Scientist: What surface does this minibinder cover on its target, hydroxyisourate hydrolase from a Gammaproteobacteria bacterium?

Colleague: A stretch of strands and loops, with exposed leucine, methionine, phenylalanine and tryptophan beside a patch of arginines and histidines. All structures and binding changes here are a model's predictions rather than observations.

Scientist: The target sequence is MATVSSHILDSFSGDHATGIRCQLFRLGKESDRQLVFDVKADGEGRISESVEIEKANRDARFELVIHNAAYFCMQSIDDDSIVETIVIRFAMADSHKRYHLPVMLSPHSYSTWWSS

The starting binder is GRRLADIAEDDPELAEVLREVFDRAEASGSPRPFTQISPDGDYLADMQRRYNDDGDPYYPVVIASRSDDDDHHLARVPADELRAILRARR

Predicted structure:
């Protein structure tokens, strides 16, 4: 089992992005995306989900989709942002590893990073 | 979590990064965020100048460790208080 996790920090409010919607998709051969999970970040802006990686799927690509515009709308922040979601495409070659993809976001910008 | 004043006192390198971000945010007059990576690359700090309902300036402050997911700090600090914390002596 692999773990996909994030910690979403809201730099506009100076708080955790509580309740932000995050989805993981597995990319398929025919341009289809298979939904793996669809969750909301907890009270500390965190997600952590176990993902089964079968041997046949080791070369698969995944997309973590973070619904930032909807989140700011819930905060009563309505801007003309053209960025509706943040999408991080990545691979999980090791089925026993934690893949942590944190995001610091505001209405007009975001930063992401990884540790290796 | 740690208080911002404790971070500024205990970690001079991170305090310098916060001071540089704060100075840029104060000088710009713009409500856009200012983000800085610490010189050692371990921290990412973000500040944005905002105004409360009374028109007083304050800063949302986010500090995140790039290597330790549990080593972070989130605050909303009045601008005068933040200046005092970052410019404190002794």

Each round makes substitutions in the parent, the best binder so far. What does Arg50Ala/Arg66Lys do?

Colleague: It is predicted to be very harmful. In the binder's third strand, Arg50 lies against target Phe12 and hydrogen-bonds to its backbone; alanine does neither. Loop residue 66 still meets target Trp113 as lysine, so losing Arg50 is the likelier cause, though it isn't isolated.

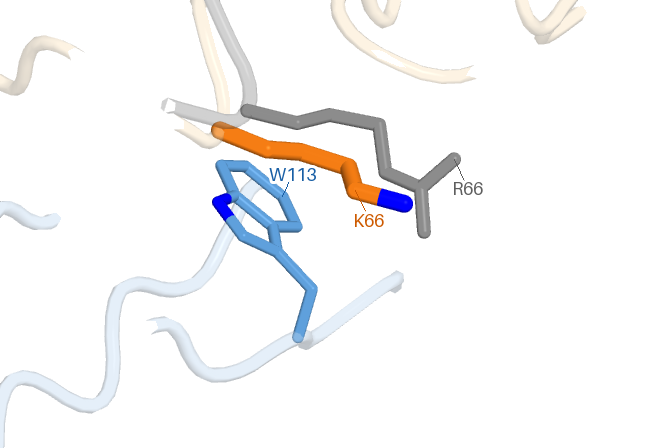
Arg66Lys beside target Trp113, with the old side chain gray, the new one orange and the target blue. These views use one predicted model apiece and draw its polar contacts as dashes; the description keeps to bonds found in a majority of the models.

Scientist: And Ser65Gln/Asp69Gly?

Colleague: That comes out far behind in the prediction, with no reliable placement on the target. Binder Ser65 only grazes target Trp113, but loop residue Asp69 forms salt bridges with target Arg46 and Arg98 and a hydrogen bond with His100. Glycine removes a carboxylate that seems well suited to this basic patch.

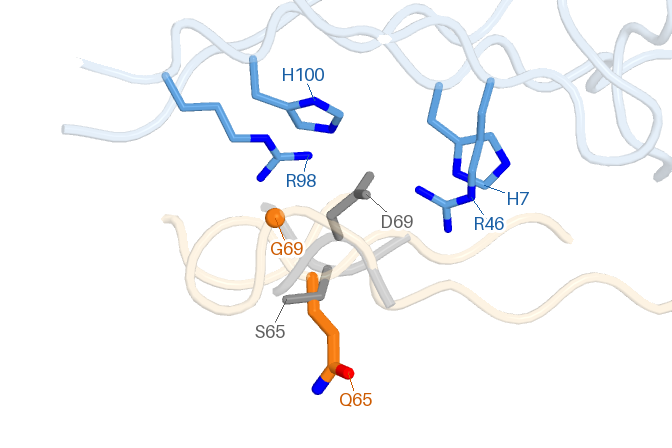
Asp69Gly and Ser65Gln with target His7, Arg46, Arg98 and His100.

Scientist: How does Pro60Glu/Arg66Met fare?

Colleague: It is predicted to destabilize the complex greatly, leaving its arrangement uncertain. The parent's Pro60, in the fourth strand, rests on target Phe12 and Ser13, and its Arg66 on target Trp113. A charge may sit poorly beside Phe12, but this round cannot separate the substitutions.

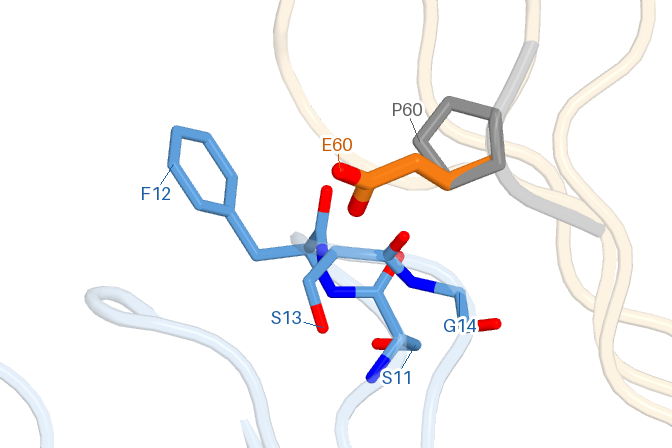
Pro60Glu, laid onto the parent's pose, with target Ser11, Phe12, Ser13 and Gly14.

Scientist: What about Asp46Ser/Val62Leu?

Colleague: The pair is predicted to be very harmful, and no dependable binding mode emerges. Both original strand residues touch target Ser11 and Met104, with Val62 also reaching target Leu9. Leucine might fit this spot less well than compact, strand-favoring valine, although the serine could contribute.

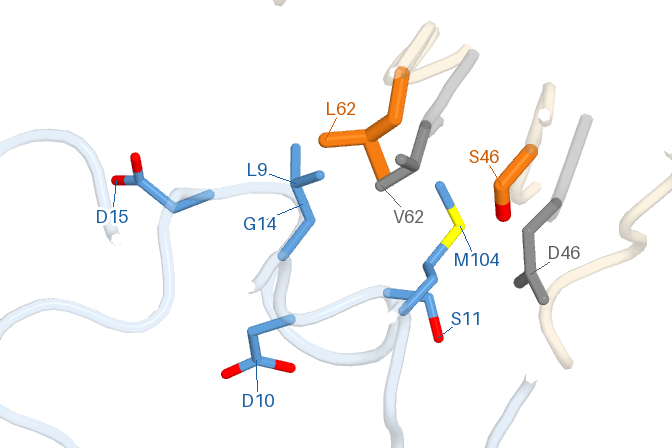
Val62Leu and Asp46Ser with target Leu9, Ser11 and Met104.

Scientist: And Thr35His/Asp46Ser?

Colleague: It comes out behind in the prediction. Binder residue 35, in the first strand, skims target Ser111 either way. Ser46 keeps target Met104 but loses Ser11. Despite added packing elsewhere, binder Asp69 loses its salt bridges and its hydrogen bond to target His100, which may explain the setback.

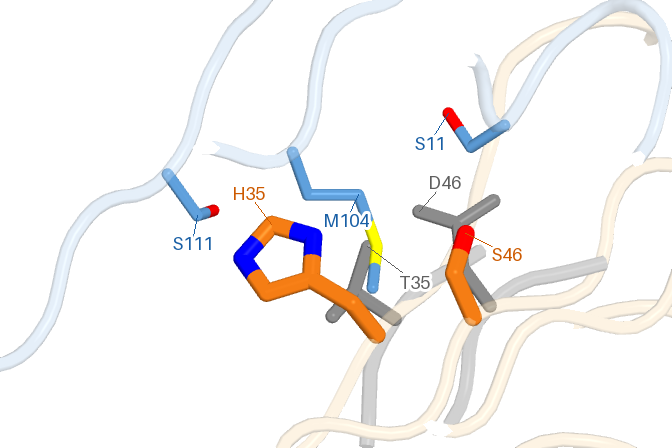
Asp46Ser and Thr35His with target Ser11, Met104 and Ser111.

Scientist: What happens with Pro60Ala/Val62Ala/Asp69Gly/Arg76Phe?

Colleague: Together they are predicted to destabilize the complex severely, and the binder cannot be placed with confidence. The alanines trim side chains covering target Phe12, Leu9 and Met104. The other substitutions remove charges that pair with target Arg46, Arg98 and Asp15. Any of these losses could matter.

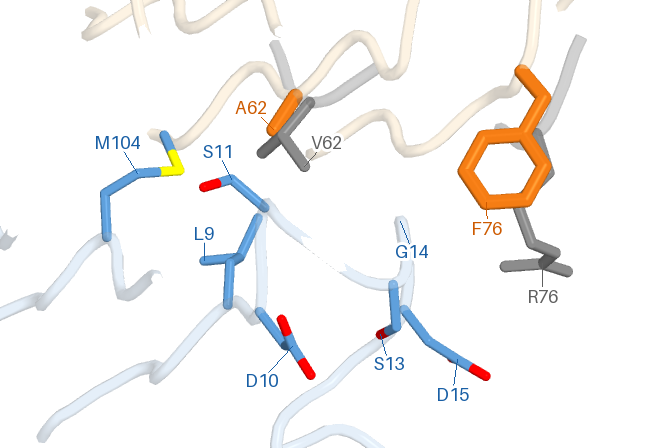
Arg76Phe and Val62Ala with target Leu9, Ser13, Asp15 and Met104.

Scientist: How about Ala25Val/Arg66Met?

Colleague: This is predicted to be helpful and becomes the parent. Binder Val25, in the second helix, has no lasting target contact. Met66 keeps the contact with target Trp113, where an uncharged, flexible chain may suit the indole ring. Binder Arg32 also gains target His108, and binder Gln48 bonds to target Ser11's backbone. Credit stays shared, but Pro60Glu now looks the likelier problem in its earlier pairing with Arg66Met.

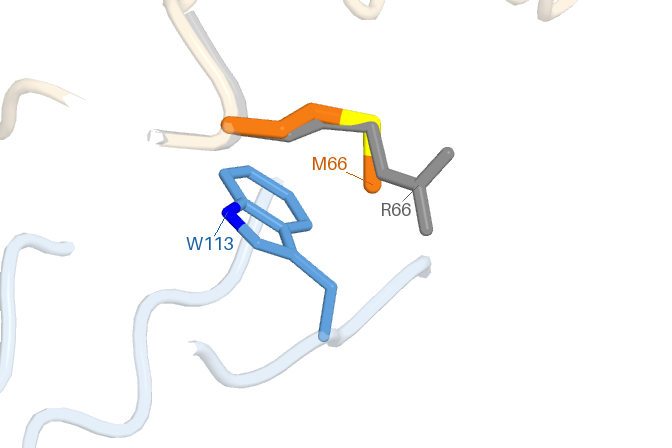
Arg66Met beside target Trp113.

Scientist: What does Pro33Ala/Gln48Val do to that parent?

Colleague: It comes out ahead in the prediction, and both substitutions carry forward. Binder loop residue 33 still just brushes target Ser106 and Ser109. In the second strand, Val48 gives up the bond to target Ser11 but stays against Phe12, plausibly a good partner for a nonpolar side chain. Binder Asp69 trades its backbone hydrogen bond with target Arg46 for a bond to His7.

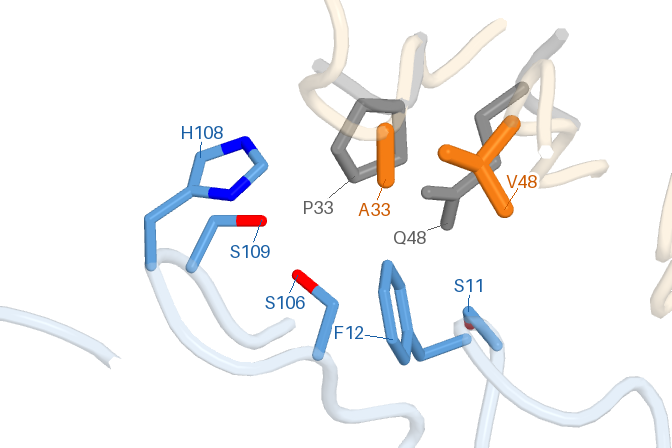
Gln48Val and Pro33Ala with target Ser11, Phe12, Ser106 and Ser109.

Scientist: And Ser65Ala/Ser67Pro?

Colleague: They are predicted to be very harmful. Binder residue 65 remains marginal at target Trp113, while Pro67 gains contact with target Ser115. Nearby, binder Asp69 shifts its packing from target His100 to His7 and Pro102 and loses the Arg46 salt bridge. Proline's rigidity may distort this loop.

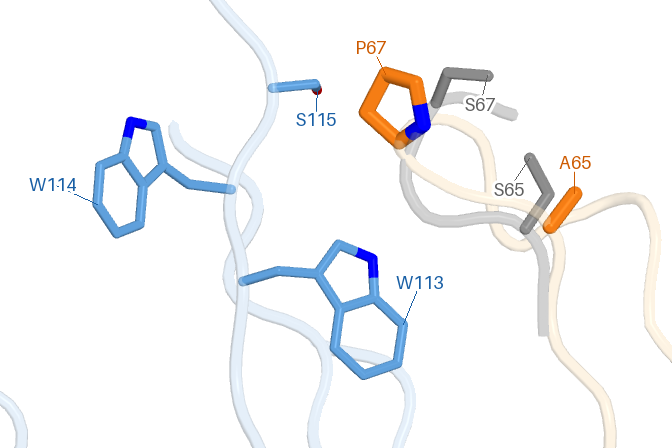
Ser67Pro and Ser65Ala with target Trp113, Trp114 and Ser115.

Scientist: Where does Pro31Phe/Ala33Leu/Leu44Tyr/Arg50Met land?

Colleague: Far behind in the prediction, without a trustworthy pose. Larger side chains replace two lightly touching binder loop residues and Leu44, which lies on target Trp113. Methionine also cannot reproduce an arginine side chain's hydrogen bond to target Phe12. Crowding and lost bonding are both plausible.

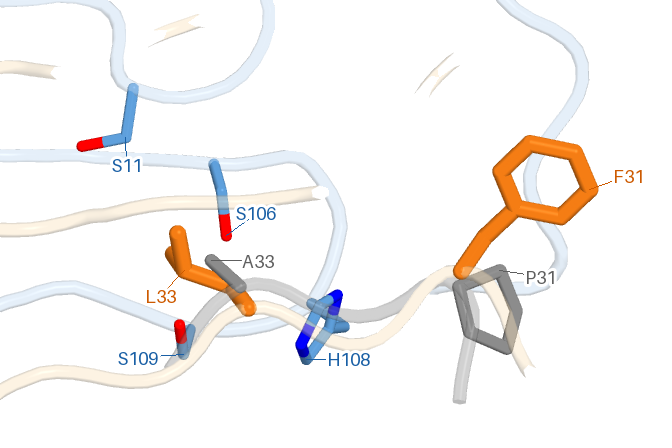
Ala33Leu and Pro31Phe, laid onto the parent's pose, with target Ser11, Ser106, His108 and Ser109.

Scientist: What about Asp46Gln/Val62Ile?

Colleague: That is predicted to destabilize the complex. Binder Gln46 preserves aspartate's packing and its hydrogen bond to target Ser11, and Ile62 adds target Asp10 to valine's contacts, so the local contacts don't explain it. Extra bulk may shift the binder, whose Asp69 loses its salt bridge to target Arg46 and whose Arg76 loses a bond to target Ser13.

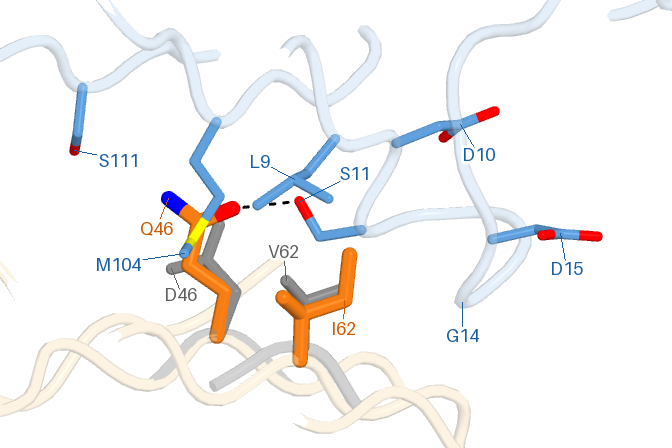
Val62Ile and Asp46Gln with target Leu9, Asp10, Ser11 and Met104.

Scientist: And Asp46Tyr/Met66Tyr?

Colleague: It is predicted to be strongly harmful. Binder Tyr46 reaches target Ser106 but loses the hydrogen bond to Ser11, while Tyr66 stays on target Trp113. Binder Arg32, Leu44 and Val62 lose target His108, Trp113 and Gly14, respectively, suggesting that the rings displace their neighbors.

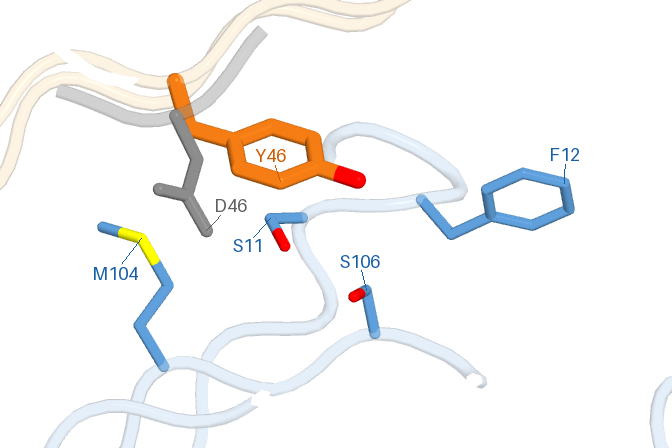
Asp46Tyr with target Ser11, Phe12, Met104 and Ser106.

Scientist: How does Ala33Thr/Leu44Asn do?

Colleague: It comes out far behind in the prediction. Binder residue 33 loses its faint contacts. In the second strand, Asn44 touches target Met104 as well as Trp113, but a polar amide is probably a poor replacement for leucine against those hydrophobic groups. Touching more residues need not mean fitting better.

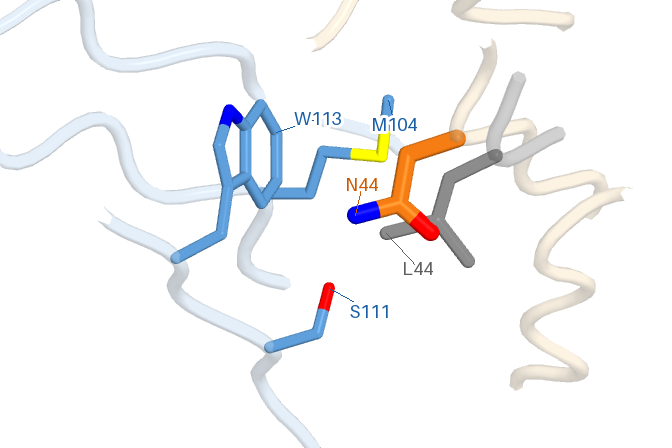
Leu44Asn with target Met104, Ser111 and Trp113.

Scientist: What of Glu26Ala/Thr35Val/Asn52Asp/Leu74Val?

Colleague: The set is predicted to destabilize the complex greatly. Binder residues 26 and 52 make no lasting contact, and 35 loses its light touch on target Ser111. Val74, in the fifth strand, still covers target Gly14, Asp15 and His16. Elsewhere, contacts with target His108, Met104 and His7 drop out as others appear, leaving no clear single cause.

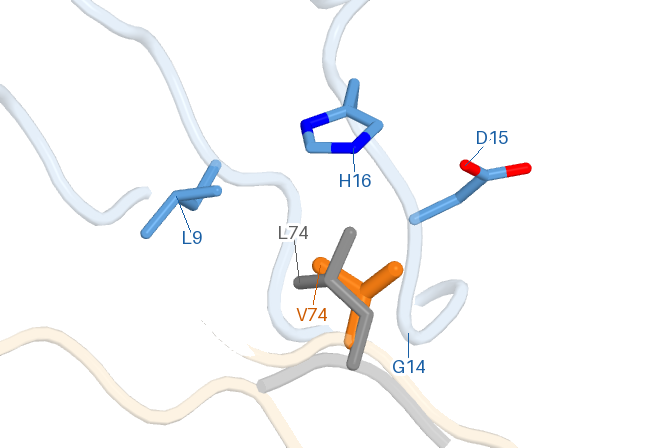
Leu74Val with target Leu9, Gly14, Asp15 and His16.

Scientist: And Arg50Glu/Val61Tyr?

Colleague: It is predicted to be very harmful, with no settled binding geometry. Glutamate cannot donate binder Arg50's hydrogen bond to target Phe12's backbone, and tyrosine enlarges a residue that only skirts target Gly14. Every replacement of Arg50 so far accompanies a large setback, though always alongside other substitutions.

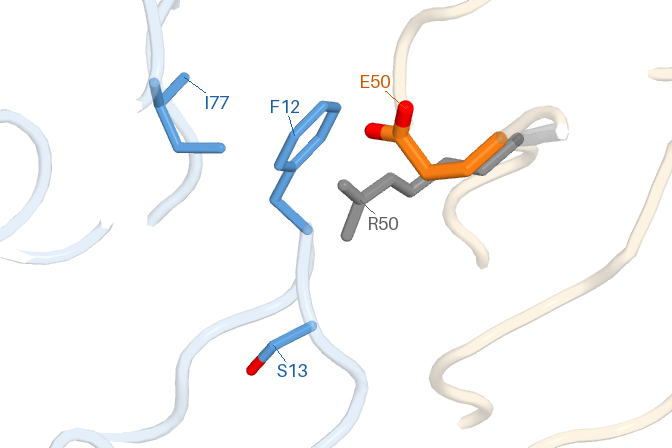
Arg50Glu, laid onto the parent's pose, with target Phe12, Ser13 and Ile77.

Scientist: What does Phe34Gln/Asp46Ser/Ala75Tyr/Arg76Gln do?

Colleague: It is predicted to stabilize the complex and becomes the parent. In the binder's fifth strand, Gln76 gives up the salt bridge to target Asp15 but bonds to the backbone of Gly14 as well as Ser13. Binder Gln34 makes no lasting contact, Tyr75 only grazes target Gly14, and Ser46 keeps target Met104 while losing Ser11. Binder His72 and Leu74 both gain target Leu9, so that strand may sit better. Asp46Ser also appears in two losing rounds, and no substitution can take sole credit.

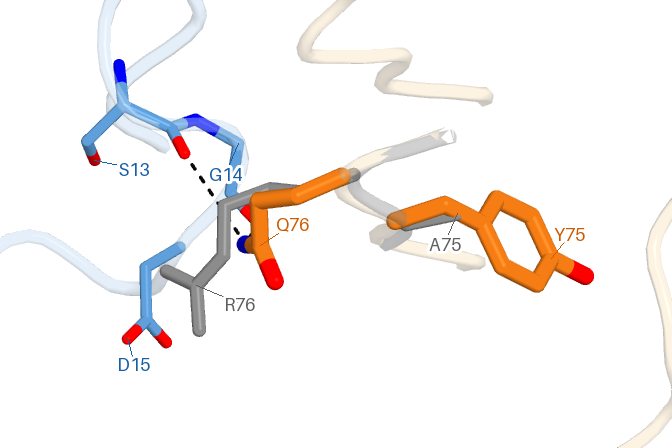
Arg76Gln and Ala75Tyr with target Ser13, Gly14 and Asp15.

Scientist: How about Ala45Val/Asp54Gly?

Colleague: It is predicted to be harmless but no real gain, so the parent stays. Neither binder position, 45 in a strand or 54 in a loop, holds a target contact before or after.

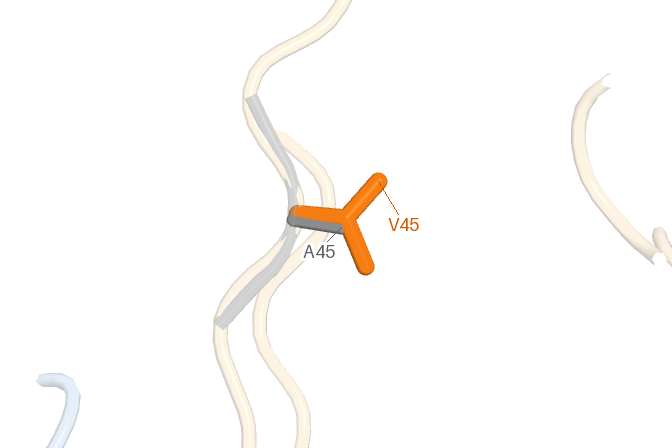
Ala45Val, with no target residue close enough to draw.

Scientist: And Gly1Ser/Ala33Val/Tyr75Phe/Gln76Arg?

Colleague: It comes out about level in the prediction, and the parent stays. Binder Ser1 is off the interface, and Phe75 brushes target Gly14 as tyrosine does. Val33 settles against target Ser11, Phe12 and Ser106, while Arg76 bonds to target Gly14 but not Ser13. The gain and loss may cancel.

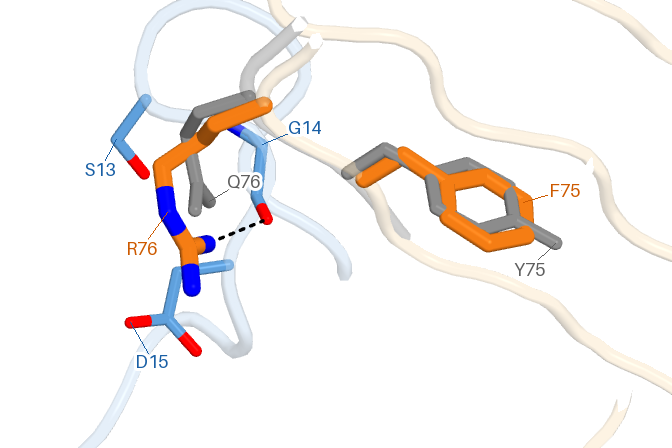
Gln76Arg and Tyr75Phe with target Ser13, Gly14 and Asp15.

Scientist: Which design is best overall?

Colleague: The one carrying Ala25Val/Pro33Ala/Phe34Gln/Asp46Ser/Gln48Val/Arg66Met/Ala75Tyr/Arg76Gln. It comes out far ahead of the start in the prediction, with a confidently modelled interface. Its sequence is GRRLADIAEDDPELAEVLREVFDRVEASGSPRAQTQISPDGDYLASMVRRYNDDGDPYYPVVIASMSDDDDHHLYQVPADELRAILRARR

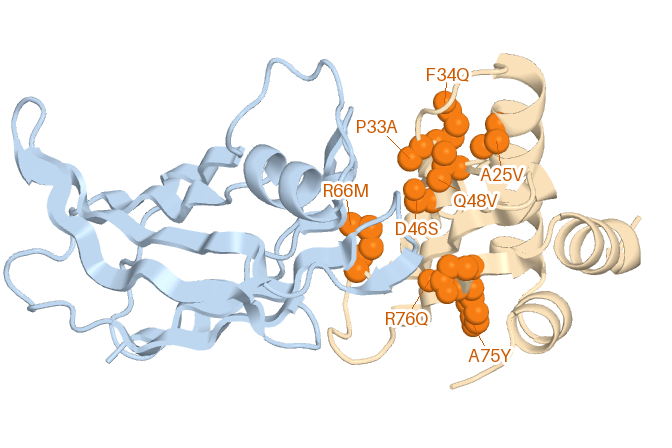
The whole final complex, with the target pale blue, the binder pale orange and side chains that differ from the start as orange spheres.

Scientist: So what does this target want from a binder?

Colleague: The predictions favor moderately sized nonpolar side chains over its hydrophobic residues: binder Leu44, Ala64 and Met66 on target Trp113, Val48 and Pro60 on target Phe12, and Val62 and Leu74 around target Leu9, with Val62 also on target Met104. Around these they favor polar anchors: binder Arg50 for target Phe12's backbone, a hydrogen-bond donor such as glutamine or arginine at 76, and acidic Asp69 facing target Arg46 and Arg98, with binder Asp70 alongside.

They disfavor removing Arg50 or Asp69, enlarging Val62, or giving the binder a polar residue at 44, a charge at 60, a ring at 46 or proline at 67. Since the substitutions always come in groups, each of these preferences remains an inference.